Fitting a nanobody to a Sphingomonas response regulator

The site on this response regulator transcription factor, from an unclassified Sphingomonas, posed a problem of mixed chemistry. Its helices and loops presented several acidic side chains and an arginine alongside leucine, isoleucine and proline. A binder had to cover the nonpolar surface without burying those charges unpartnered.

The target sequence: MAEFPERTVILIVEDEPFIRMAAVDLLAAEGRVILEAGNAEEALEVIAAEERIDLLFTDINMPGELDGLDLAGIAYRQQPDVKLIVTSGANKLADDEVPDHGLFISKPYSPHELTTLVAAKLGAPS

The starting nanobody (VHH): QVQLVESGGGLVQAEGSLRLSCLVSGDISDSAIKGWYRQAPGKQREFVARIFSSGSTSYADSVRGRFTISKDNSKKTLYLQMGSLQPEDTAVYYCRLVDIQAYWGQGTQVTVSS

Co-folded model of the target and the binder:
């Protein structure tokens, strides 16, 4: 079966397990591979193991040396075509404060807000 | 080996300005994420500002509108222009670079007198 090269790979990075599970449930769909990490360092290990991530959805504030904006920047540097969405309950970001091609969504977000934003990002040409 | 050396700190009166510099030496990509952090006595180190390779910037709320981060890749130097300084800005300021790991400078003291 050749379905793996055509699947959309989404990496969800969130340190709070219930919040992460909710995001996984909202974004699970046929033709998607959902990967998870609890912090930026784990996310980088996942990115290294997968070779390619189509969309990175990450919280900004997470324990560890790197935060979610660090992660987004590293992911973009390694894979300029990656789509980026960052989220936070504590920070508000202007659109130009996320690395190129990235978007911000505030917590709490509705299921509709998240699924709509993800669909738009995955449909964008660049 | 990557080394970061901060300069430009010192004593300044409230409402004053300082410009911090961070000279980067060693082999590190111009696309590394660059930033400034600070640590006041008895507090944890906190984020101040960062600049991505694209030129996009992000600031802590406490400094937005007063501080400006910039870089000069030809001089391998990162800057923090600090204006409208207040006593609460008193801290050791660290530059930070992130490639696949974080690198930290040794810090420069900024003291703002009332």
């Amino acid at each position: 079966m050749a379905e793996f090269p055509e699947r959309t790979v989404i990496l969800i990075v969130e340190d709070e397990p219930f919040i992460r599970m909710a995001a996984v449930d909202l974004l699970a769909a046929e033709g998607r591979v959902i990967l998870e990490a609890g912090n930026a360092e784990e996310a980088l290990e996942v990115i290294a193991a997968e070779e390619r991530i189509d969309l990175l959805f990450t919280d900004i504030n997470m324990p560890g040396e790197l935060d979610g904006l660090d992660l987004a920047g590293i992911a973009y540097r390694q894979q300029p075509d990656v789509k980026l969405i960052v989220t936070s309950g504590a920070n508000k970001l202007a659109d130009d404060e996320v690395p190129d091609h990235g978007l911000f969504i505030s917590k709490p977000y509705s299921p509709h807000e998240l699924t709509t934003l993800v669909a738009a990002k995955l449909g964008a040409p660049s | 080996q990557v080394q970061l050396v901060e300069s430009g700190g010192g004593l300044v009166q409230a409402e004053g300005s300082l410009r911090l510099s961070c000279l980067v030496s060693g082999d590190i990509s111009d696309s590394a994420i660059k930033g400034w952090y600070r640590q006041a006595p008895g507090k944890q180190r906190e984020f101040v500002a960062r600049i991505f390779s694209s030129g996009s910037t992000s600031y802590a709320d406490s400094v937005r509108g007063r501080f400006t981060i910039s870089k000069d890749n030809s001089k391998k130097t990162l800057y923090l222009q600090m204006g409208s300084l207040q006593p609460e800005d008193t801290a050791v300021y660290y530059c930070r670079l992130v490639d696949i790991q974080a690198y930290w400078g040794q810090g420069t003291q900024v003291t703002v007198s009332s």

All structures and outcomes here came from computed predictions, and none from measurement. Numbering is sequential along each chain and follows no antibody scheme.

At the start, binder R50 formed salt bridges with target D67 and D70, binder R96 with target D70, and binder R64 with target E97. Binder D99 paired with target R77, while binder I33, F52 and V98 supplied most of the nonpolar packing. A script chose the edits, applying each set to the running best.

The first step made S56G in CDR2 with I100Y and A102L in CDR3. S56 had grazed target D96 and V98, I100 had grazed target Q78, and A102 had rested against target E65. For this set, the prediction was weaker binding than the running best, and the edits were dropped. No reliable pose emerged to show which edit was responsible.

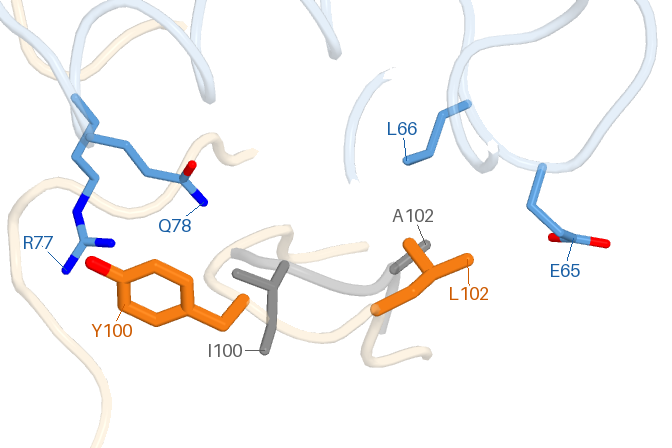
Binder edits I100Y and A102L near target E65, L66, R77 and Q78, with old side chains gray, new ones orange and target residues blue. Here and below, any dashes link polar atoms that lie close in one sampled model; the discussion ignores those that don't recur across predictions.

The second step made F52Y, S54A and T57I, all in CDR2. F52 had lain against target L69, G73 and P99, while S54 had brushed target D100 and T57 had brushed target D96 and E97. Should these edits be made, the prediction ran, recognition of the target would deteriorate sharply. The starting design stayed. The variant could not be placed with confidence, though F52 had the most packing to lose.

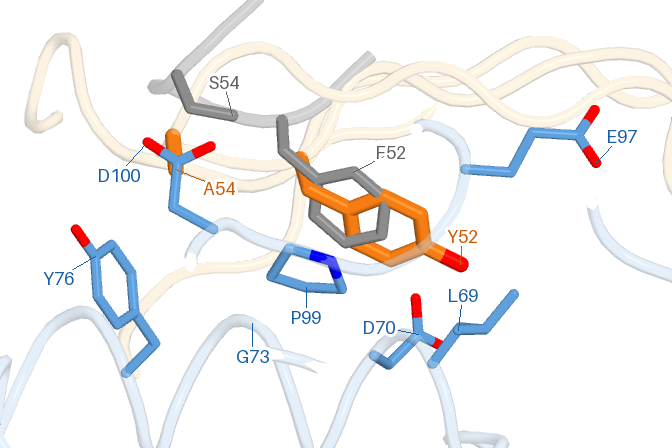
F52Y and S54A near target L69, G73, P99 and D100, with the variant overlaid on the earlier pose.

The third step combined S31G in CDR1 with R96K and V98W in CDR3. S31 had hydrogen-bonded to target R77, R96 had engaged target D70 and the E65 backbone, and binder V98 had sat against target L66 and I74. Following these edits, predicted binding was greatly reduced, and none was kept. There was no dependable pose. Lysine may have been unable to reach both of the arginine's partners, or tryptophan may have been too large.

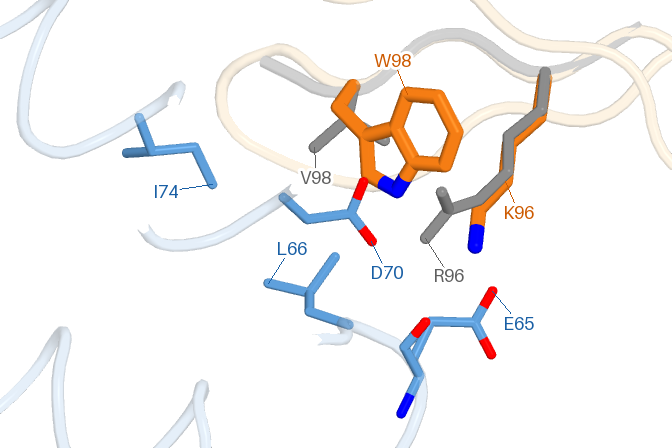
V98W and R96K near target E65, L66, D70 and I74, with the variant overlaid on the earlier pose.

The fourth step joined S31G to T57H and S58M in CDR2. S31 had bonded to target R77, T57 had skimmed target D96 and E97, and S58 had only just reached target L69, L93 and E97. The binder with these edits was predicted to outbind the running best and replaced it. M58 now packed against the residues that serine had scarcely reached, whereas G31 and H57 made only marginal contact. The longer, nonpolar methionine probably helped by covering the target leucines, although it was never tested alone.

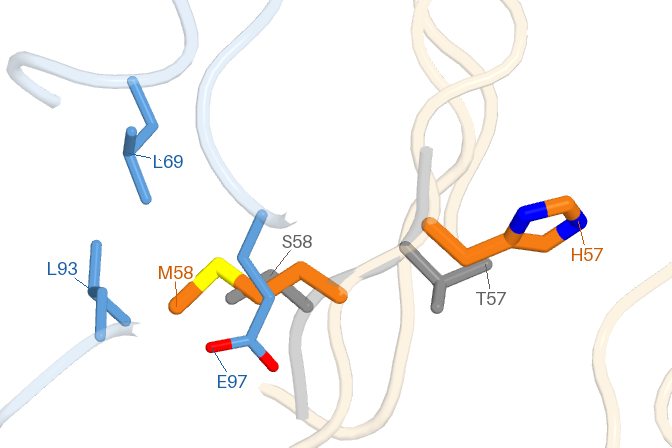
S58M and T57H beside target L69, L93 and E97.

The fifth step made F52Y and S54A. F52 had covered target L69, G73 and P99, and S54 had come to lean on target Y76. The computed verdict on the pair was weakened binding, so the running best stood. Without a trustworthy pose, the effect of adding one hydroxyl could not be separated from that of removing another.

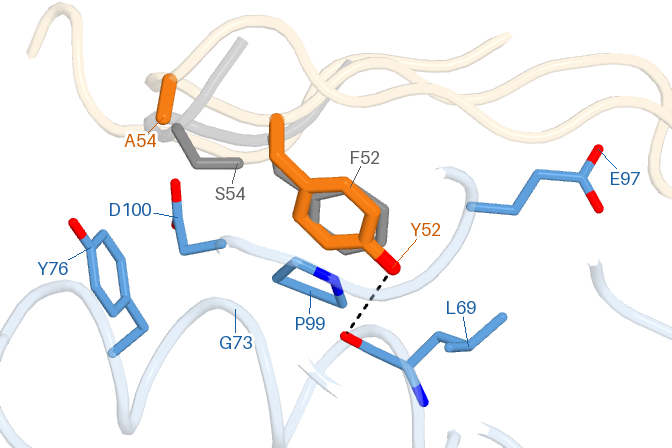
F52Y and S54A beside target L69, G73, Y76 and P99.

The sixth step made S53G alone, removing a CDR2 side chain that had lightly touched target Y76 and R77. With this edit, recognition was expected to continue essentially unaltered, and it was not adopted. G53 made no persistent contact, and the result suggested that the serine had contributed little in this design.

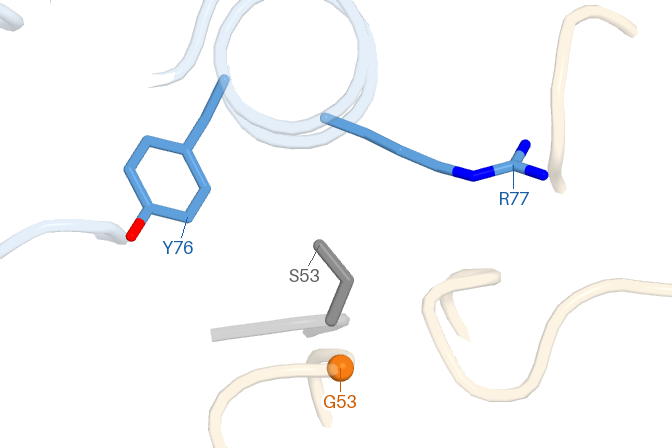
S53G beside target Y76 and R77.

The seventh step made G31S, S53G and A102L. G31 had grazed target R77, S53 had grazed target Y76 and R77, and A102 had packed against target E65. Following these edits, modelled binding was enhanced, and the running best now carried S53G, T57H, S58M and A102L. L102 reached target L66 as well as E65, while the restored S31 touched target R77 only faintly. Binder S29 and D99 gained packing against target R77, and binder V98 against target D70; binder I33 and F52 lost theirs against target D70 and G73, respectively. Contact between the two leucines was a plausible source of the gain, but the edits may have acted together.

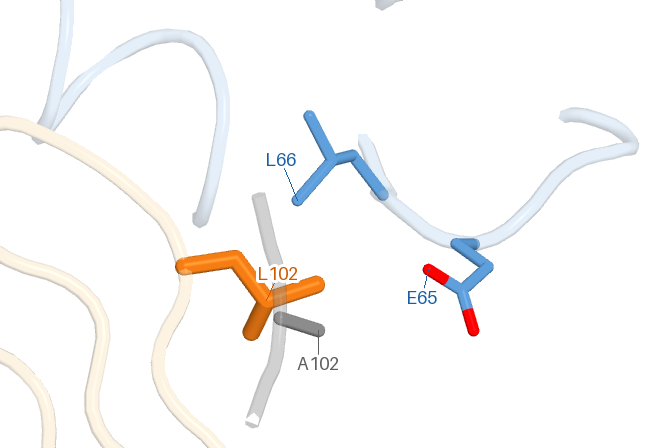
A102L beside target E65 and L66.

The eighth step paired F52Y with I100L. F52 had rested on target L69 and E97, and I100 on target R77. The binder with this pair was predicted to underperform the running best by a wide margin and was set aside. L100 kept the contact with target R77, but Y52 left its former partners for target D100, which also gained a hydrogen bond from the binder's G53 backbone. The displaced ring seemed the likelier cause, since it no longer covered target L69.

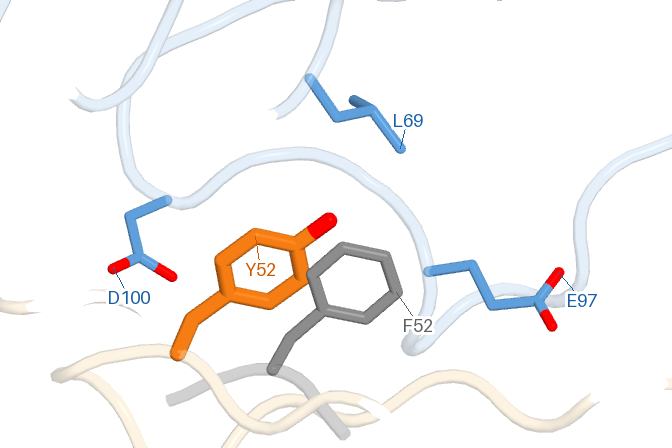
F52Y beside target L69, E97 and D100.

The ninth step made G53S, S56D and H57T in CDR2. G53 had lacked a steady partner, S56 had hydrogen-bonded to target D96 and packed against E97, and H57 had brushed target E97. The prediction for this set was much weaker binding, and it was discarded. No secure pose resulted, but an aspartate placed beside two target carboxylates could well have been repelled.

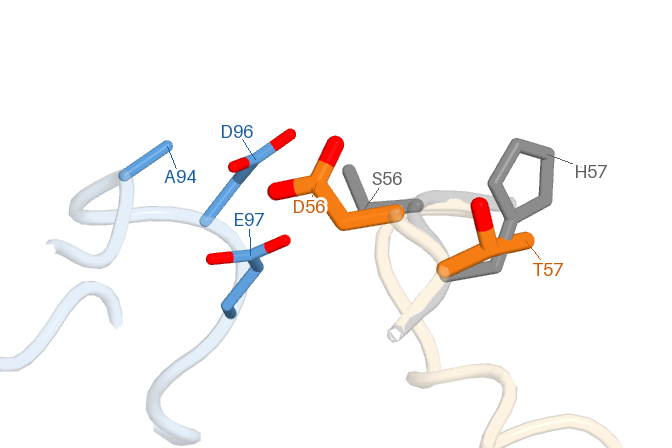
S56D and H57T near target A94, D96 and E97, with the variant overlaid on the earlier pose.

The tenth step applied F52Y and S54A to the current running best, in which F52 had contacted target L69 and E97 and S54 had just reached target D96. Were the pair introduced here, recognition was predicted to deteriorate severely, so it was left out. The pose was again uncertain, and contacts could not explain the loss.

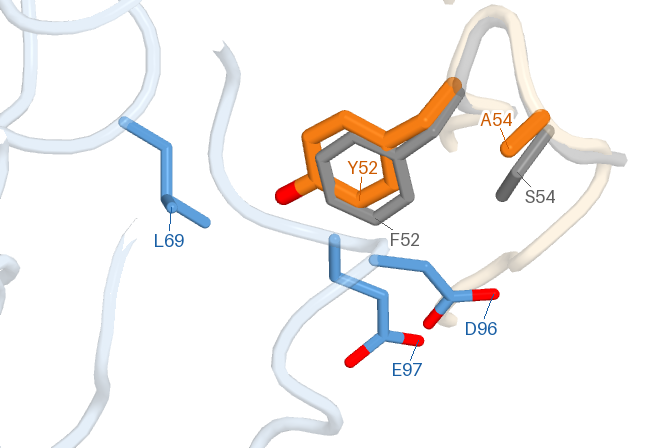
F52Y and S54A near target L69, D96 and E97, with the variant overlaid on the earlier pose.

The eleventh step made S29Y in CDR1 with H57Y and I100L. S29 and I100 had both pressed against target R77, and H57 had skimmed target E97. Following these edits, computed binding was reduced, and the running best remained. Y29 found no steady partner, Y57 stayed marginal, and L100 only brushed target I74 and Q78. The binder's S31 backbone gained a hydrogen bond to target R77, but binder D99 lost its packing there, and binder I33 replaced V98 against target D70. Looser packing around the target arginine may have accounted for the decline.

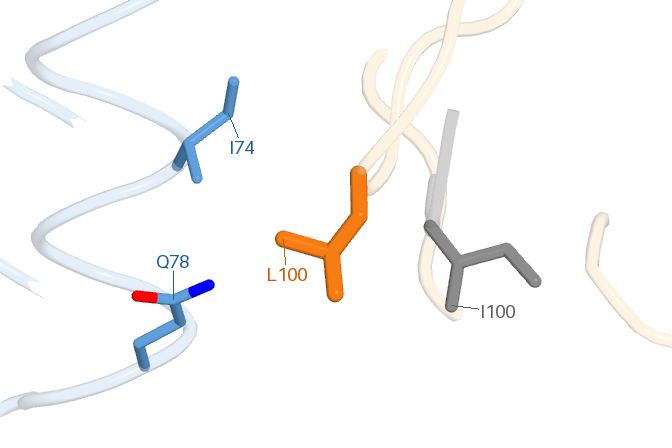
I100L near target I74 and Q78, with the old binder overlaid on the new pose.

The twelfth step paired F52Y with S56G. F52 had lain on target L69 and E97, while S56 had bonded to target D96 and leaned on E97. The binder with both edits was expected to outbind the running best, and both were carried forward. Y52 hydrogen-bonded to the backbone of target E97 and packed along target E97, V98 and P99. G56 scarcely touched target D96, but binder H57 gained a backbone-to-backbone bond with that residue, and the binder's G53 backbone bonded to target D100. Every earlier Y52 variant had retained S56, so glycine may have let CDR2 settle against the target loop in a way that accommodated tyrosine. Neither edit was tested alone.

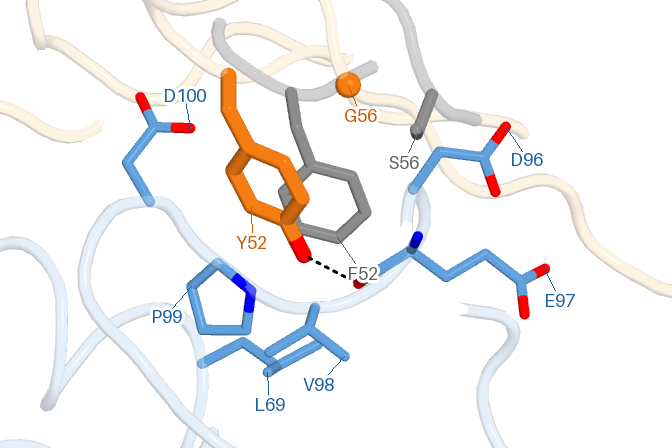
F52Y and S56G beside target L69, D96, E97, V98, P99 and D100.

The thirteenth step made R50H, Y52V and G53Y in CDR2. R50 had paired with target D67 and covered L69, Y52 had lain along target E97 to P99, and the G53 backbone had bonded to target D100. The computed call was greatly weakened binding, and nothing was retained. No convincing pose was found. Losing a salt bridge, losing the ring or crowding the loop could each have contributed.

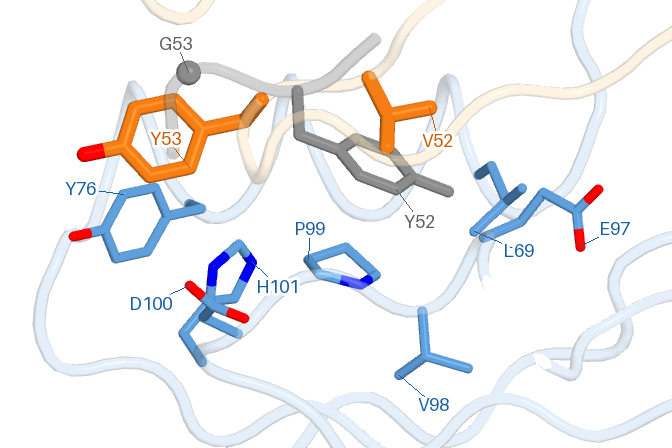
Y52V and G53Y beside target L69, Y76, E97, P99 and D100.

The fourteenth step made I28V in CDR1 with Y52F and H57T. I28 had made no lasting contact, whereas Y52 and H57 had bonded to the backbone of target E97 and D96, respectively. With these edits, recognition was predicted to deteriorate, and they were dropped. V28 still lacked a steady partner, F52 returned to target L69 and E97, and T57 merely grazed target D96 and E97. Both hydrogen bonds were gone, which probably explained the decline.

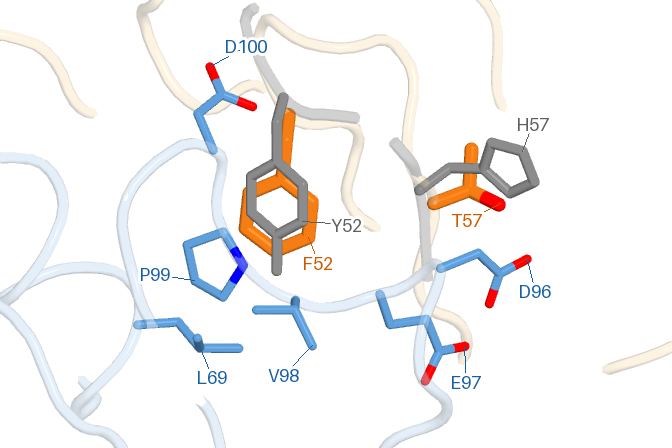
Y52F and H57T beside target L69, D96, E97, V98 and P99.

The fifteenth step made I33L in CDR1 and R50Y. I33 had lightly touched target L69, D70 and G73, and R50 had held its salt bridge to target D67 while packing against L69. Following this pair, predicted binding was sharply reduced, and the running best stood. The pose was unreliable. Both variants that replaced R50 fared badly, consistent with a need for positive charge beside target D67, though both carried other edits.

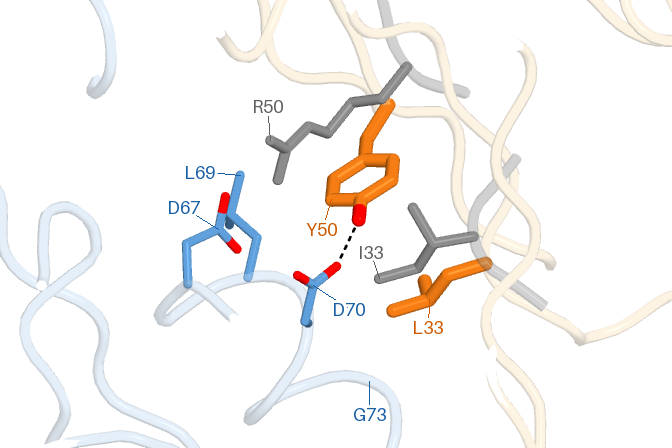
R50Y and I33L beside target D67, L69, D70 and G73.

The sixteenth step made I100L alone, where isoleucine had packed against target R77. The binder with this edit was predicted to outbind the running best, and the edit was kept. L100 packed against the same arginine, so the contacts did not explain the gain. Moving the side chain's branch outward may have improved the fit in this setting. The earlier losses involving I100L probably reflected the accompanying edits or a different background.

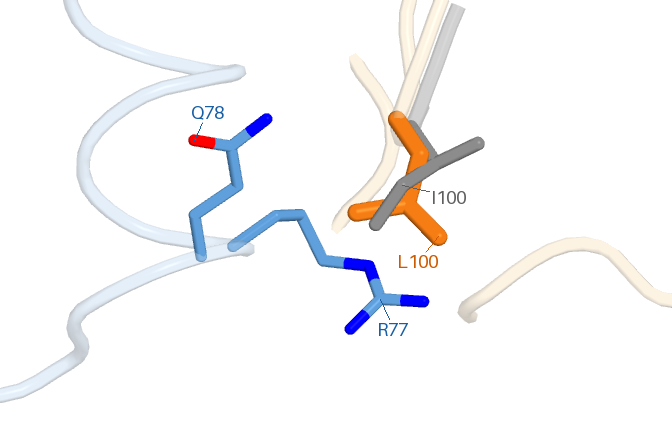
I100L beside target R77 and Q78.

The best design overall carried F52Y, S53G, S56G, T57H, S58M, I100L and A102L. It was predicted to bind far better than the start, with a confidently modelled interface.

Its sequence: QVQLVESGGGLVQAEGSLRLSCLVSGDISDSAIKGWYRQAPGKQREFVARIYGSGGHMYADSVRGRFTISKDNSKKTLYLQMGSLQPEDTAVYYCRLVDLQLYWGQGTQVTVSS

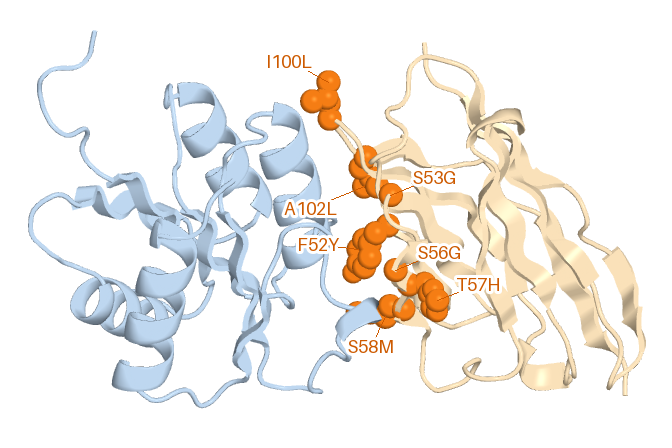
The final complex, with the target pale blue, the binder pale orange and side chains that differ from the start as orange spheres.

The predictions favored a binder that kept partners for the target's charges: R50 for target D67, R96 for target D70, framework R64 for target E97, and D99 for target R77. The last two were never edited, so their case rested on contacts alone. Around these pairs, the favored side chains were nonpolar and moderate in size, with M58 over target L69 and L93, L102 against target E65 and L66, and L100 along target R77. Of those gains, only that of L100 was isolated.

Against the target loop from D96 to D100, the predictions favored a CDR2 rich in backbone hydrogen bonds, with glycines at 53 and 56, serine at 54 and histidine at 57. Tyrosine at binder position 52 was favored only alongside G56. They disfavored combinations that replaced binder R50 or R96, removed the S54 hydroxyl, put an acid at 56, or introduced large aromatic rings at binder positions 29, 53, 98 or 100.